Side-chain changes in a minibinder against a short-chain dehydrogenase/reductase

The starting design is a 78-residue minibinder that lays one strand alongside a strand of its target, with a helix gripping on either side. The target is a short-chain dehydrogenase/reductase family oxidoreductase from Enterobacteriaceae, possibly a single domain of it. All structures here are computed models, and the outcomes are predictions drawn from them, not measurements.

Target sequence: MSHFEGKVALITGGAHGIGKGIAKQFAERGAHTVIVDYNEANGIKTAQELTFGNVKSLFVKTDVSDPQALAEVRRKVIEAYGRIDILVLNAGVAFAIKSKTLLSKSGTKHSQST

Starting design: MTLEEFIEIAKESGTEVYAIMVFRPEAKPDEDGDDEVSLAVAVFNKDGKPIHAAQYTIKEEELPDFISQQAILFSELQ

Structure prediction before any mutation:
């Protein structure tokens, strides 16, 4: 089932490891992907691997700690795809969250399994 | 970088954006990657408002599929 056909998913830290796995899952479900990572060699390789059939992948070398670099990412993605639908902020997240602050007091615990 | 900066940049695309933040403690999951990892998942709508926030403990190898399933779930809740 191609849940994300025609959608664009951007994954920070997507060049290898868990981030690459996340990008692959979106690509297998029909999403075009944007691999945002500082590691150029891995990023190029991952984007090549995730370009298949009608699914495209774009690598953008970015230091996610630099706000100016992020404006460039947006520009390249819009030029290539015209849209961004899903953001997965996998890299750099440690600077952005105190989990308790973000998860409000009423929503901090889940025991769900699916 | 902050979630708000990413959402603001993406909103200029003119499409609805769901942001999924995957927060893992700085400690790596035992360096071997065979144990469970703790993470926080936060989902934000196009206005930058949180619509879901929860903590999970799952096997690291299952994390990519789990994140994609979160995206499916929240894209279907309108």
């Amino acid at each position: 089932m191609s849940h994300f056909e025609g959608k664009v998913a951007l994954i920070t830290g997507g060049a290898h490891g868990i981030g690459k796995g996340i990008a692959k899952q979106f690509a297998e479900r029909g999403a075009h992907t944007v691999i945002v990572d500082y590691n150029e060699a891995n990023g190029i390789k991952t984007a090549q691997e995730l370009t298949f059939g009608n699914v495209k992948s774009l690598f953008v070398k970015t230091d996610v700690s630099d706000p100016q670099a992020l404006a460039e990412v947006r520009r390249k993605v819009i030029e290539a795809y015209g849209r961004i639908d899903i953001l997965v902020l996998n890299a750099g997240v440690a600077f952005a969250i105190k989990s308790k602050t973000l998860l409000s007091k009423s929503g901090t615990k889940h025991s769900q399994s699916t | 970088m902050t979630l708000e900066e990413f959402i603001e940049i993406a909103k200029e695309s003119g499409t609805e954006v769901y942001a999924i933040m995957v927060f893992r403690p700085e400690a790596k999951p035992d360096e071997d990657g065979d144990d469970e990892v703790s993470l926080a998942v936060a989902v934000f709508n196009k206005d930058g408002k949180p619509i879901h926030a929860a903590q999970y403990t799952i096997k690291e190898e299952e994390l990519p599929d789990f994140i994609s399933q979160q995206a499916i779930l929240f894209s279907e809740l309108q």

In the binder's first strand, Tyr18, Ile20 and Val22 form backbone hydrogen bonds with target Asp85, Leu87 and Leu89. Its first helix sets Phe6 against target Leu10, Leu70, Leu87 and Leu89, while Glu12 forms a salt bridge with target Arg74. Its second helix runs from target Ile18 and Ile22 toward Phe26, Arg29 and Phe4. Each variant is built on, and compared with, the best design so far, called the baseline.

E60K+P64R is strongly disfavored by the calculation. In the baseline's second helix, Glu60 rests on target Ile18, and Pro64 on target Gly21 and Ile22. The variant has no reliable binding pose. Long, positive side chains may suit this nonpolar patch poorly, although neither change can be blamed alone.

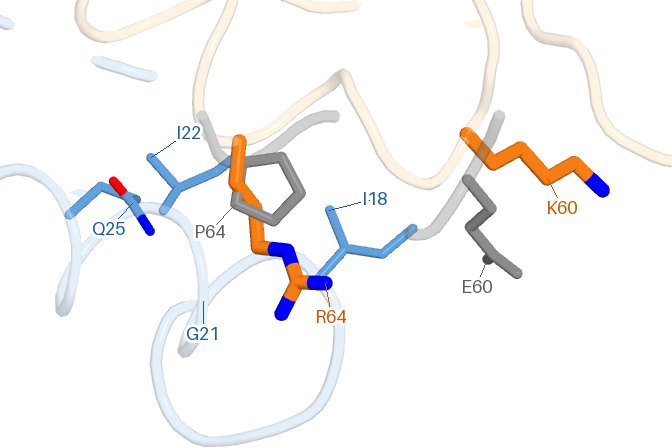
E60K+P64R beside target Ile18, Gly21, Ile22 and Gln25, with old side chains gray, new ones orange and target residues blue. Throughout, dashed lines are the polar contacts of just the one model drawn; only those that persist from model to model count as bonds in the text.

A42M+F44L, in the binder's second strand, is neither favored nor disfavored. Met42 reaches target Leu102, which alanine did not, while Leu44 gives up the phenylalanine's faint contact with it. One nonpolar contact seems to replace another, and the starting design remains the baseline.

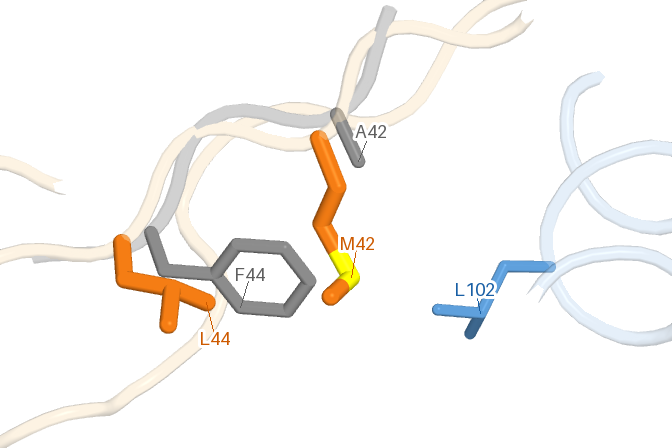
A42M+F44L near target Leu102.

The calculation favors S75M. Ser75, in the binder's second helix, only grazes target Phe4, whereas methionine packs against Phe4, Lys7 and Ile86. A flexible, nonpolar side chain plausibly fills space that serine leaves open, outweighing contacts lost at binder Ala10 and Ile72. This variant becomes the baseline.

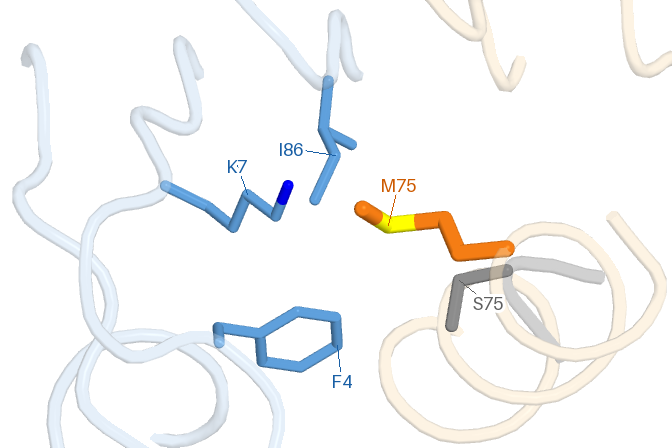
S75M with target Phe4, Lys7 and Ile86.

M75W, at the same position, is disfavored. Tryptophan keeps the contact with target Lys7 but exchanges Phe4 and Ile86 for Asp85. Its broad, rigid ring apparently cannot settle against the hydrophobic pair as methionine does, so Met75 stays.

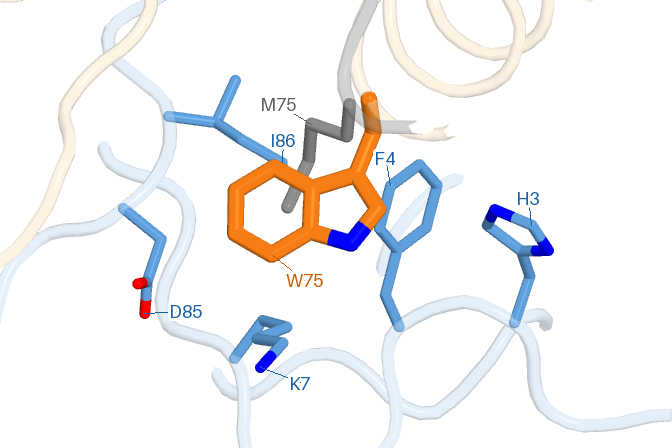
M75W with target His3, Phe4, Lys7, Asp85 and Ile86.

M1Y leaves the prediction essentially unchanged. At the binder's amino terminus, methionine and tyrosine both lie against target Val64 and Leu70. The ring finds no new partner and is not kept.

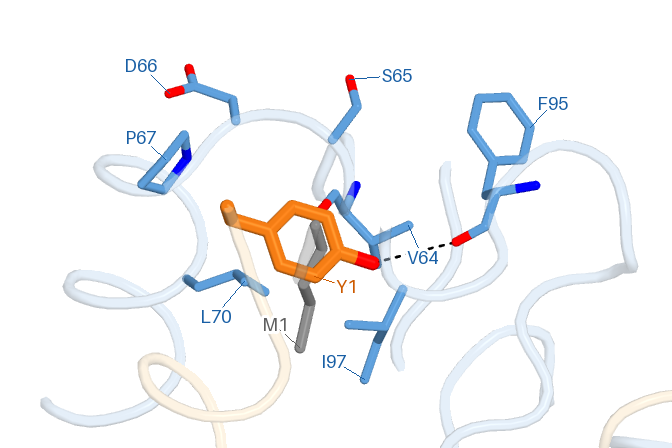
M1Y near target Val64, Leu70, Phe95 and Ile97.

Q69R+A71K is heavily disfavored by the calculation. In the baseline's second helix, Gln69 brushes target Arg29, and Ala71 nestles against target Phe4 and Phe26. No dependable pose emerges for the variant. Arginine could repel Arg29, and lysine could crowd the aromatic rings, but their effects cannot be separated.

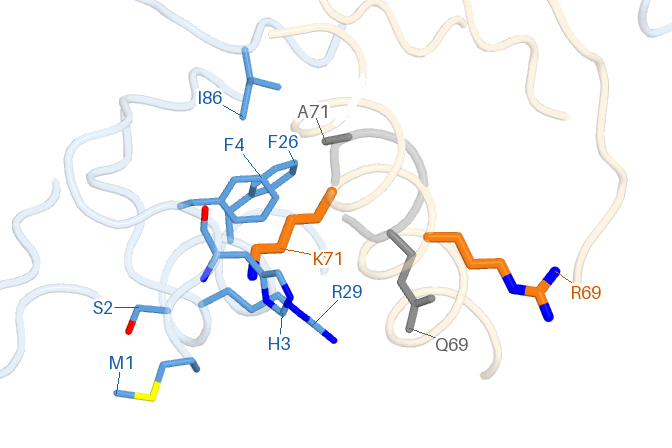
Q69R+A71K laid onto the earlier design's pose, near target Phe4, Phe26 and Arg29.

With F23Y, the calculation shows no real preference. Phe23, in the binder's first strand, by now makes only slight contact with target Val93. Tyrosine packs on both Val93 and Ile97, yet this brings no predicted benefit, and the baseline stands.

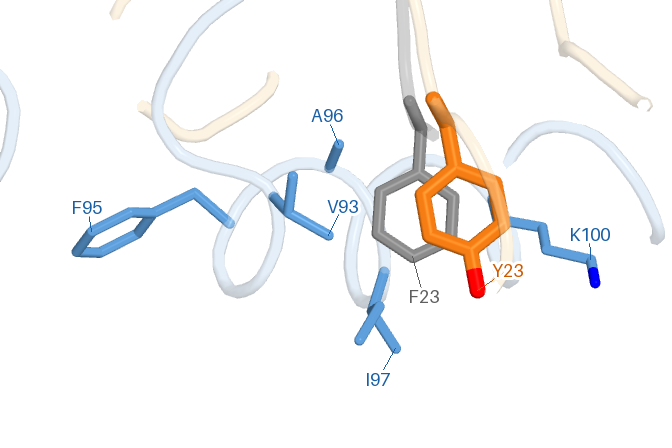
F23Y near target Val93, Ile97 and Lys100.

F23V is favored. Valine also packs on target Val93 and Ile97, so those contacts alone cannot explain why it fares better than tyrosine. Its compact, β-branched side chain may suit the strand better than either ring. Val23 joins Met75 in the baseline.

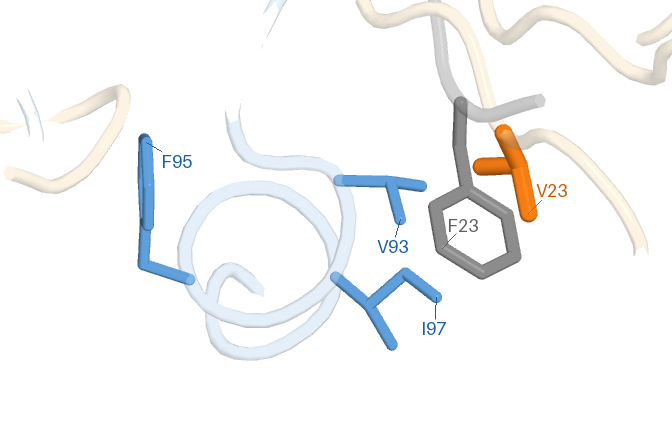
F23V with target Val93, Phe95 and Ile97.

I51L makes no appreciable difference. Neither isoleucine nor leucine has a lasting target contact from this position in the binder's third strand, and Ile51 is retained.

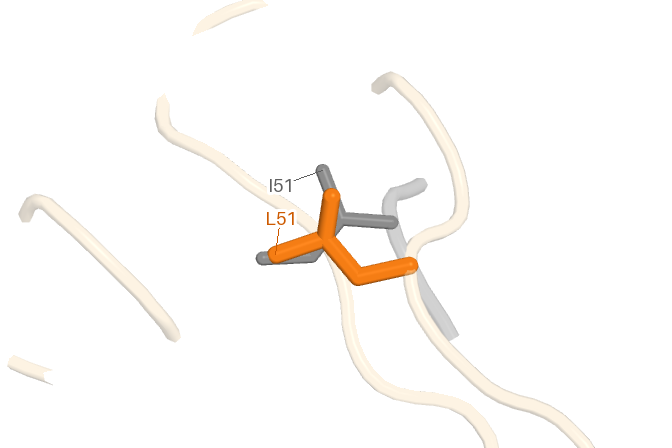
I51L, with no target residue close enough to be drawn.

The calculation favors F6A+A19Q. In the binder's first helix, Phe6 packed on target Leu87 and Leu89, whereas alanine keeps only Leu89. Binder Ala19 scarcely met Leu87, but Gln19 forms backbone hydrogen bonds with target Asp85 and Leu87, the pairing that Tyr18 held at the start. The pose shifts, with binder Glu5 reaching target Leu70 and binder Ser13 bonding to the backbone of target Ile84. The strand appears to have slid by one residue, perhaps letting the helix seat better. Neither change can be credited alone, and both are carried forward.

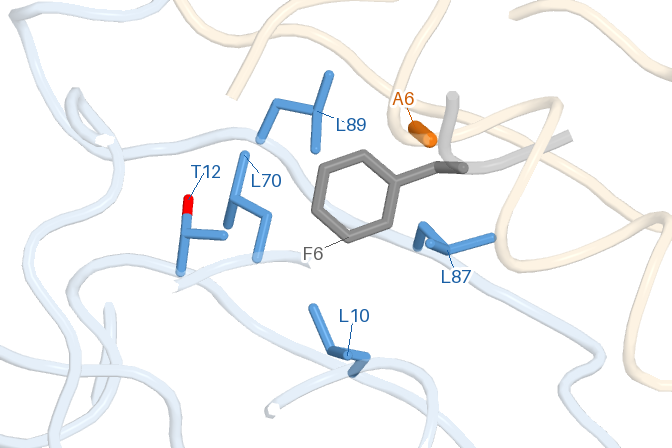
F6A with target Leu10, Thr12, Leu70, Leu87 and Leu89.

E26F+P64Y is strongly disfavored. Glu26 lies in a binder loop with no persistent target contact, while Pro64 fits against target Ile18, Gly21 and Ile22. The variant cannot be placed on the target with confidence. Pro64 has now twice given way to a large residue with this result, suggesting limited room, though a second change was present each time.

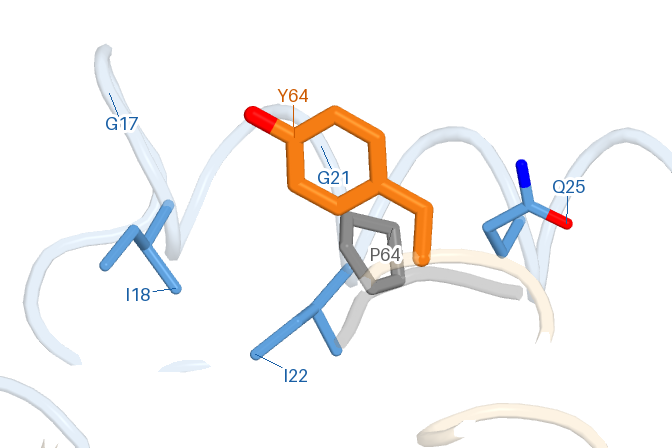
P64Y beside target Ile18, Gly21, Ile22 and Gln25.

Y18F is disfavored by the calculation. Tyr18, in the binder's first strand, packs on target Asp85, whereas phenylalanine only skims Asp85, Ile86 and Leu87. The pose moves, and the first helix loses the contact from Ala6 to target Leu89 and the bond from Ser13 to target Ile84. The hydroxyl may help position the ring beside the polar aspartate, although no hydrogen bond from it is seen.

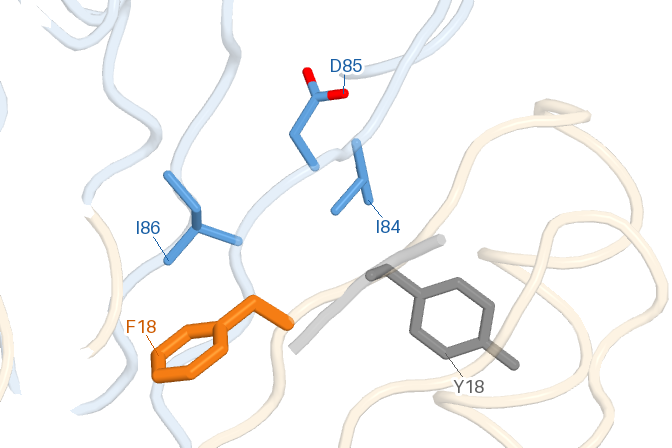
Y18F with target Asp85, Ile84 and Ile86.

For S13D, the calculation is sharply unfavorable. Ser13, in the binder's first helix, packs on target Arg83 and hydrogen-bonds to the backbone of target Ile84. Aspartate keeps neither contact, despite the arginine's opposite charge. The binder shifts, its Ile20 and Val22 resume their original strand pairing, and its Met1 and Glu5 lose contacts. Serine's small hydroxyl, which can donate a hydrogen bond as a carboxylate cannot, may help hold the newer arrangement.

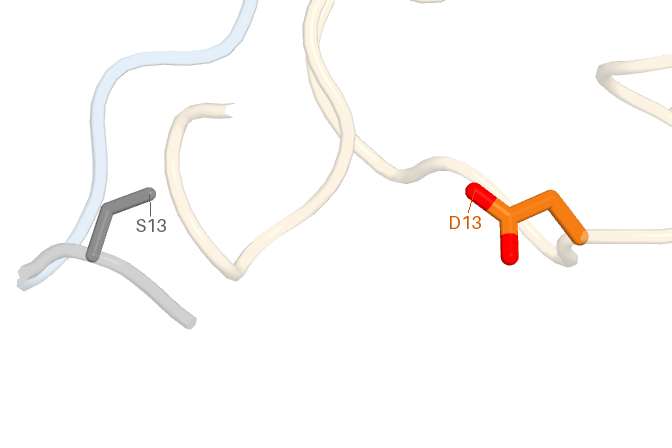
S13D with the old binder laid onto the new pose, and no target residue close enough to be drawn.

A71D is about even with the baseline. Binder Ala71 packs on target Phe4 and Phe26, while aspartate keeps Phe4, leaves Phe26 and hydrogen-bonds to target Ser2 and His3. These polar contacts may offset the lost packing, so the position tolerates at least this short, charged side chain. Alanine is kept.

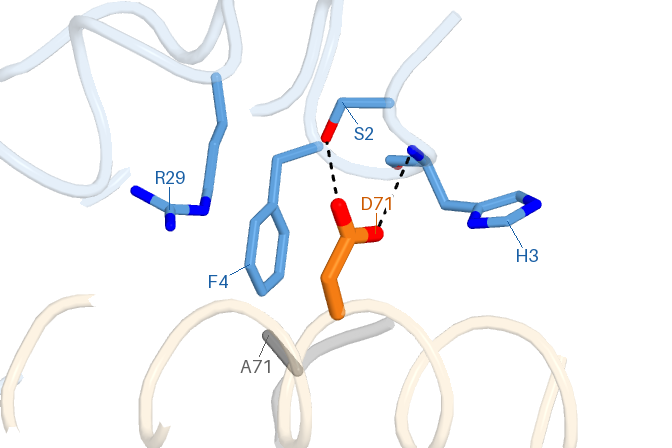
A71D with the old binder laid onto the new pose, near target Ser2, His3, Phe4 and Arg29.

E60A+S68L is strongly favored by the calculation. In the second helix, Ala60 gives up the glutamate's contact with target Ile18. Ser68 touched only target Arg29, but leucine spans Phe4, Gln25 and Arg29. The pose adjusts, and binder Phe74 gains a contact with target Ile86. Leucine's packing on a ring and on the aliphatic parts of two polar side chains is an attractive explanation, but removing a charge beside Ile18 could also contribute. Both changes enter the baseline.

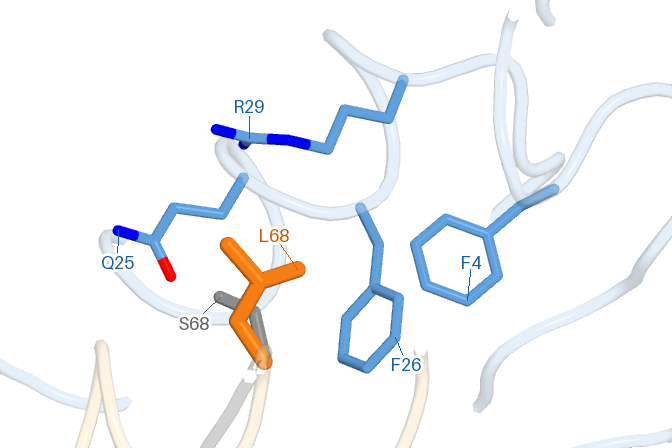
S68L with target Phe4, Gln25, Phe26 and Arg29.

S13L+K28E is heavily disfavored. Binder Leu13 keeps serine's contact with target Arg83, bonds backbone to backbone with Ile84, and adds packing on Val77, Ile78 and Ile84. In a binder loop, Glu28 loses the lysine's marginal contact with target Lys100. The pose shifts, separating binder Ile20 from target Leu89, and binder Phe74 and Met75 from target Ile86. The local gain may come at the expense of central packing, though the charge reversal could share responsibility.

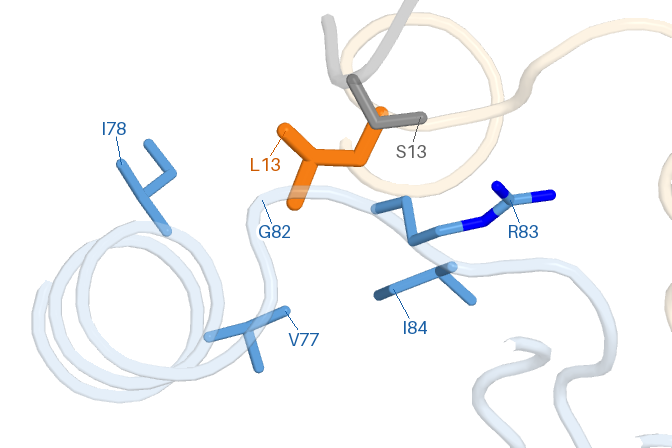
S13L with the old binder laid onto the new pose, near target Val77, Ile78, Arg83 and Ile84.

The calculation is indifferent to S38T. Neither residue makes steady contact with the target from the binder's second strand. Although the pose shifts, the added methyl group brings no predicted advantage and is not adopted.

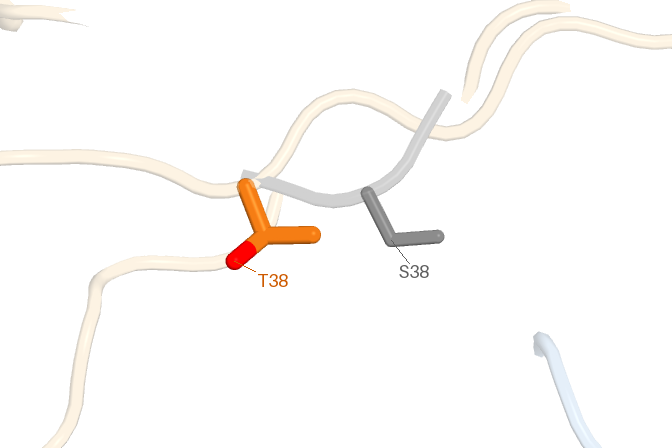
S38T, with no target residue close enough to be drawn.

D30S is likewise neutral. This binder loop position has no regular target partner as either aspartate or serine. The pose moves, but the charge seems to matter little, and the baseline is unchanged.

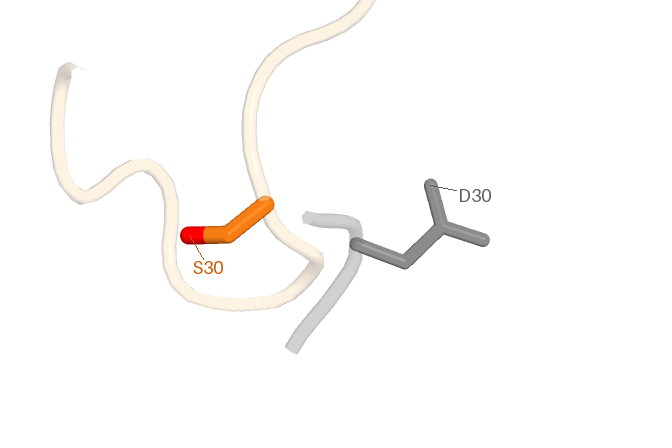
D30S with the old binder laid onto the new pose, and no target residue close enough to be drawn.

The best design overall carries F6A+A19Q+F23V+E60A+S68L+S75M. The calculation strongly favors it over the starting design and models its interface with confidence.

Final design: MTLEEAIEIAKESGTEVYQIMVVRPEAKPDEDGDDEVSLAVAVFNKDGKPIHAAQYTIKAEELPDFILQQAILFMELQ

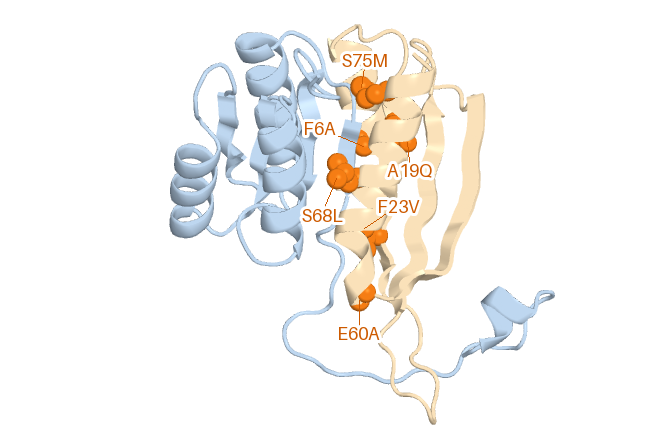
The whole final complex, with the target pale blue, the binder pale orange and side chains that differ from the start as orange spheres.

Against this target, the predictions favor a paired strand flanked by two closely fitted helices. Binder Gln19, Met21 and Val23 supply backbone hydrogen bonds along target Asp85, Leu87 and Leu89, while Ile20 and Val22 supply nonpolar packing. Valine is preferred to an aromatic ring at binder position 23, and tyrosine to phenylalanine at 18. In the first helix, the favored arrangement has a small Ala6 against target Leu89, Ile9 against target Leu70, Val73 and Arg74, an acidic Glu12 paired with that arginine, and a small, polar Ser13 at the backbone of target Ile84.

Along the second helix, the predictions favor nonpolar side chains matched to the available space: Pro64 and Ile67 on target Ile22, Leu68 and Ala71 around target Phe4, and Phe74 and the flexible Met75 on target Ile86. They argue against tryptophan at binder position 75 and aspartate at 13. Less certainly, because the changes came in pairs, they argue against bulk at 13 or 64 and long, positive side chains at 60, 69 or 71. Changes at positions that never touch the target offer little, and added contacts appear useful only when the strand pairing and central packing survive.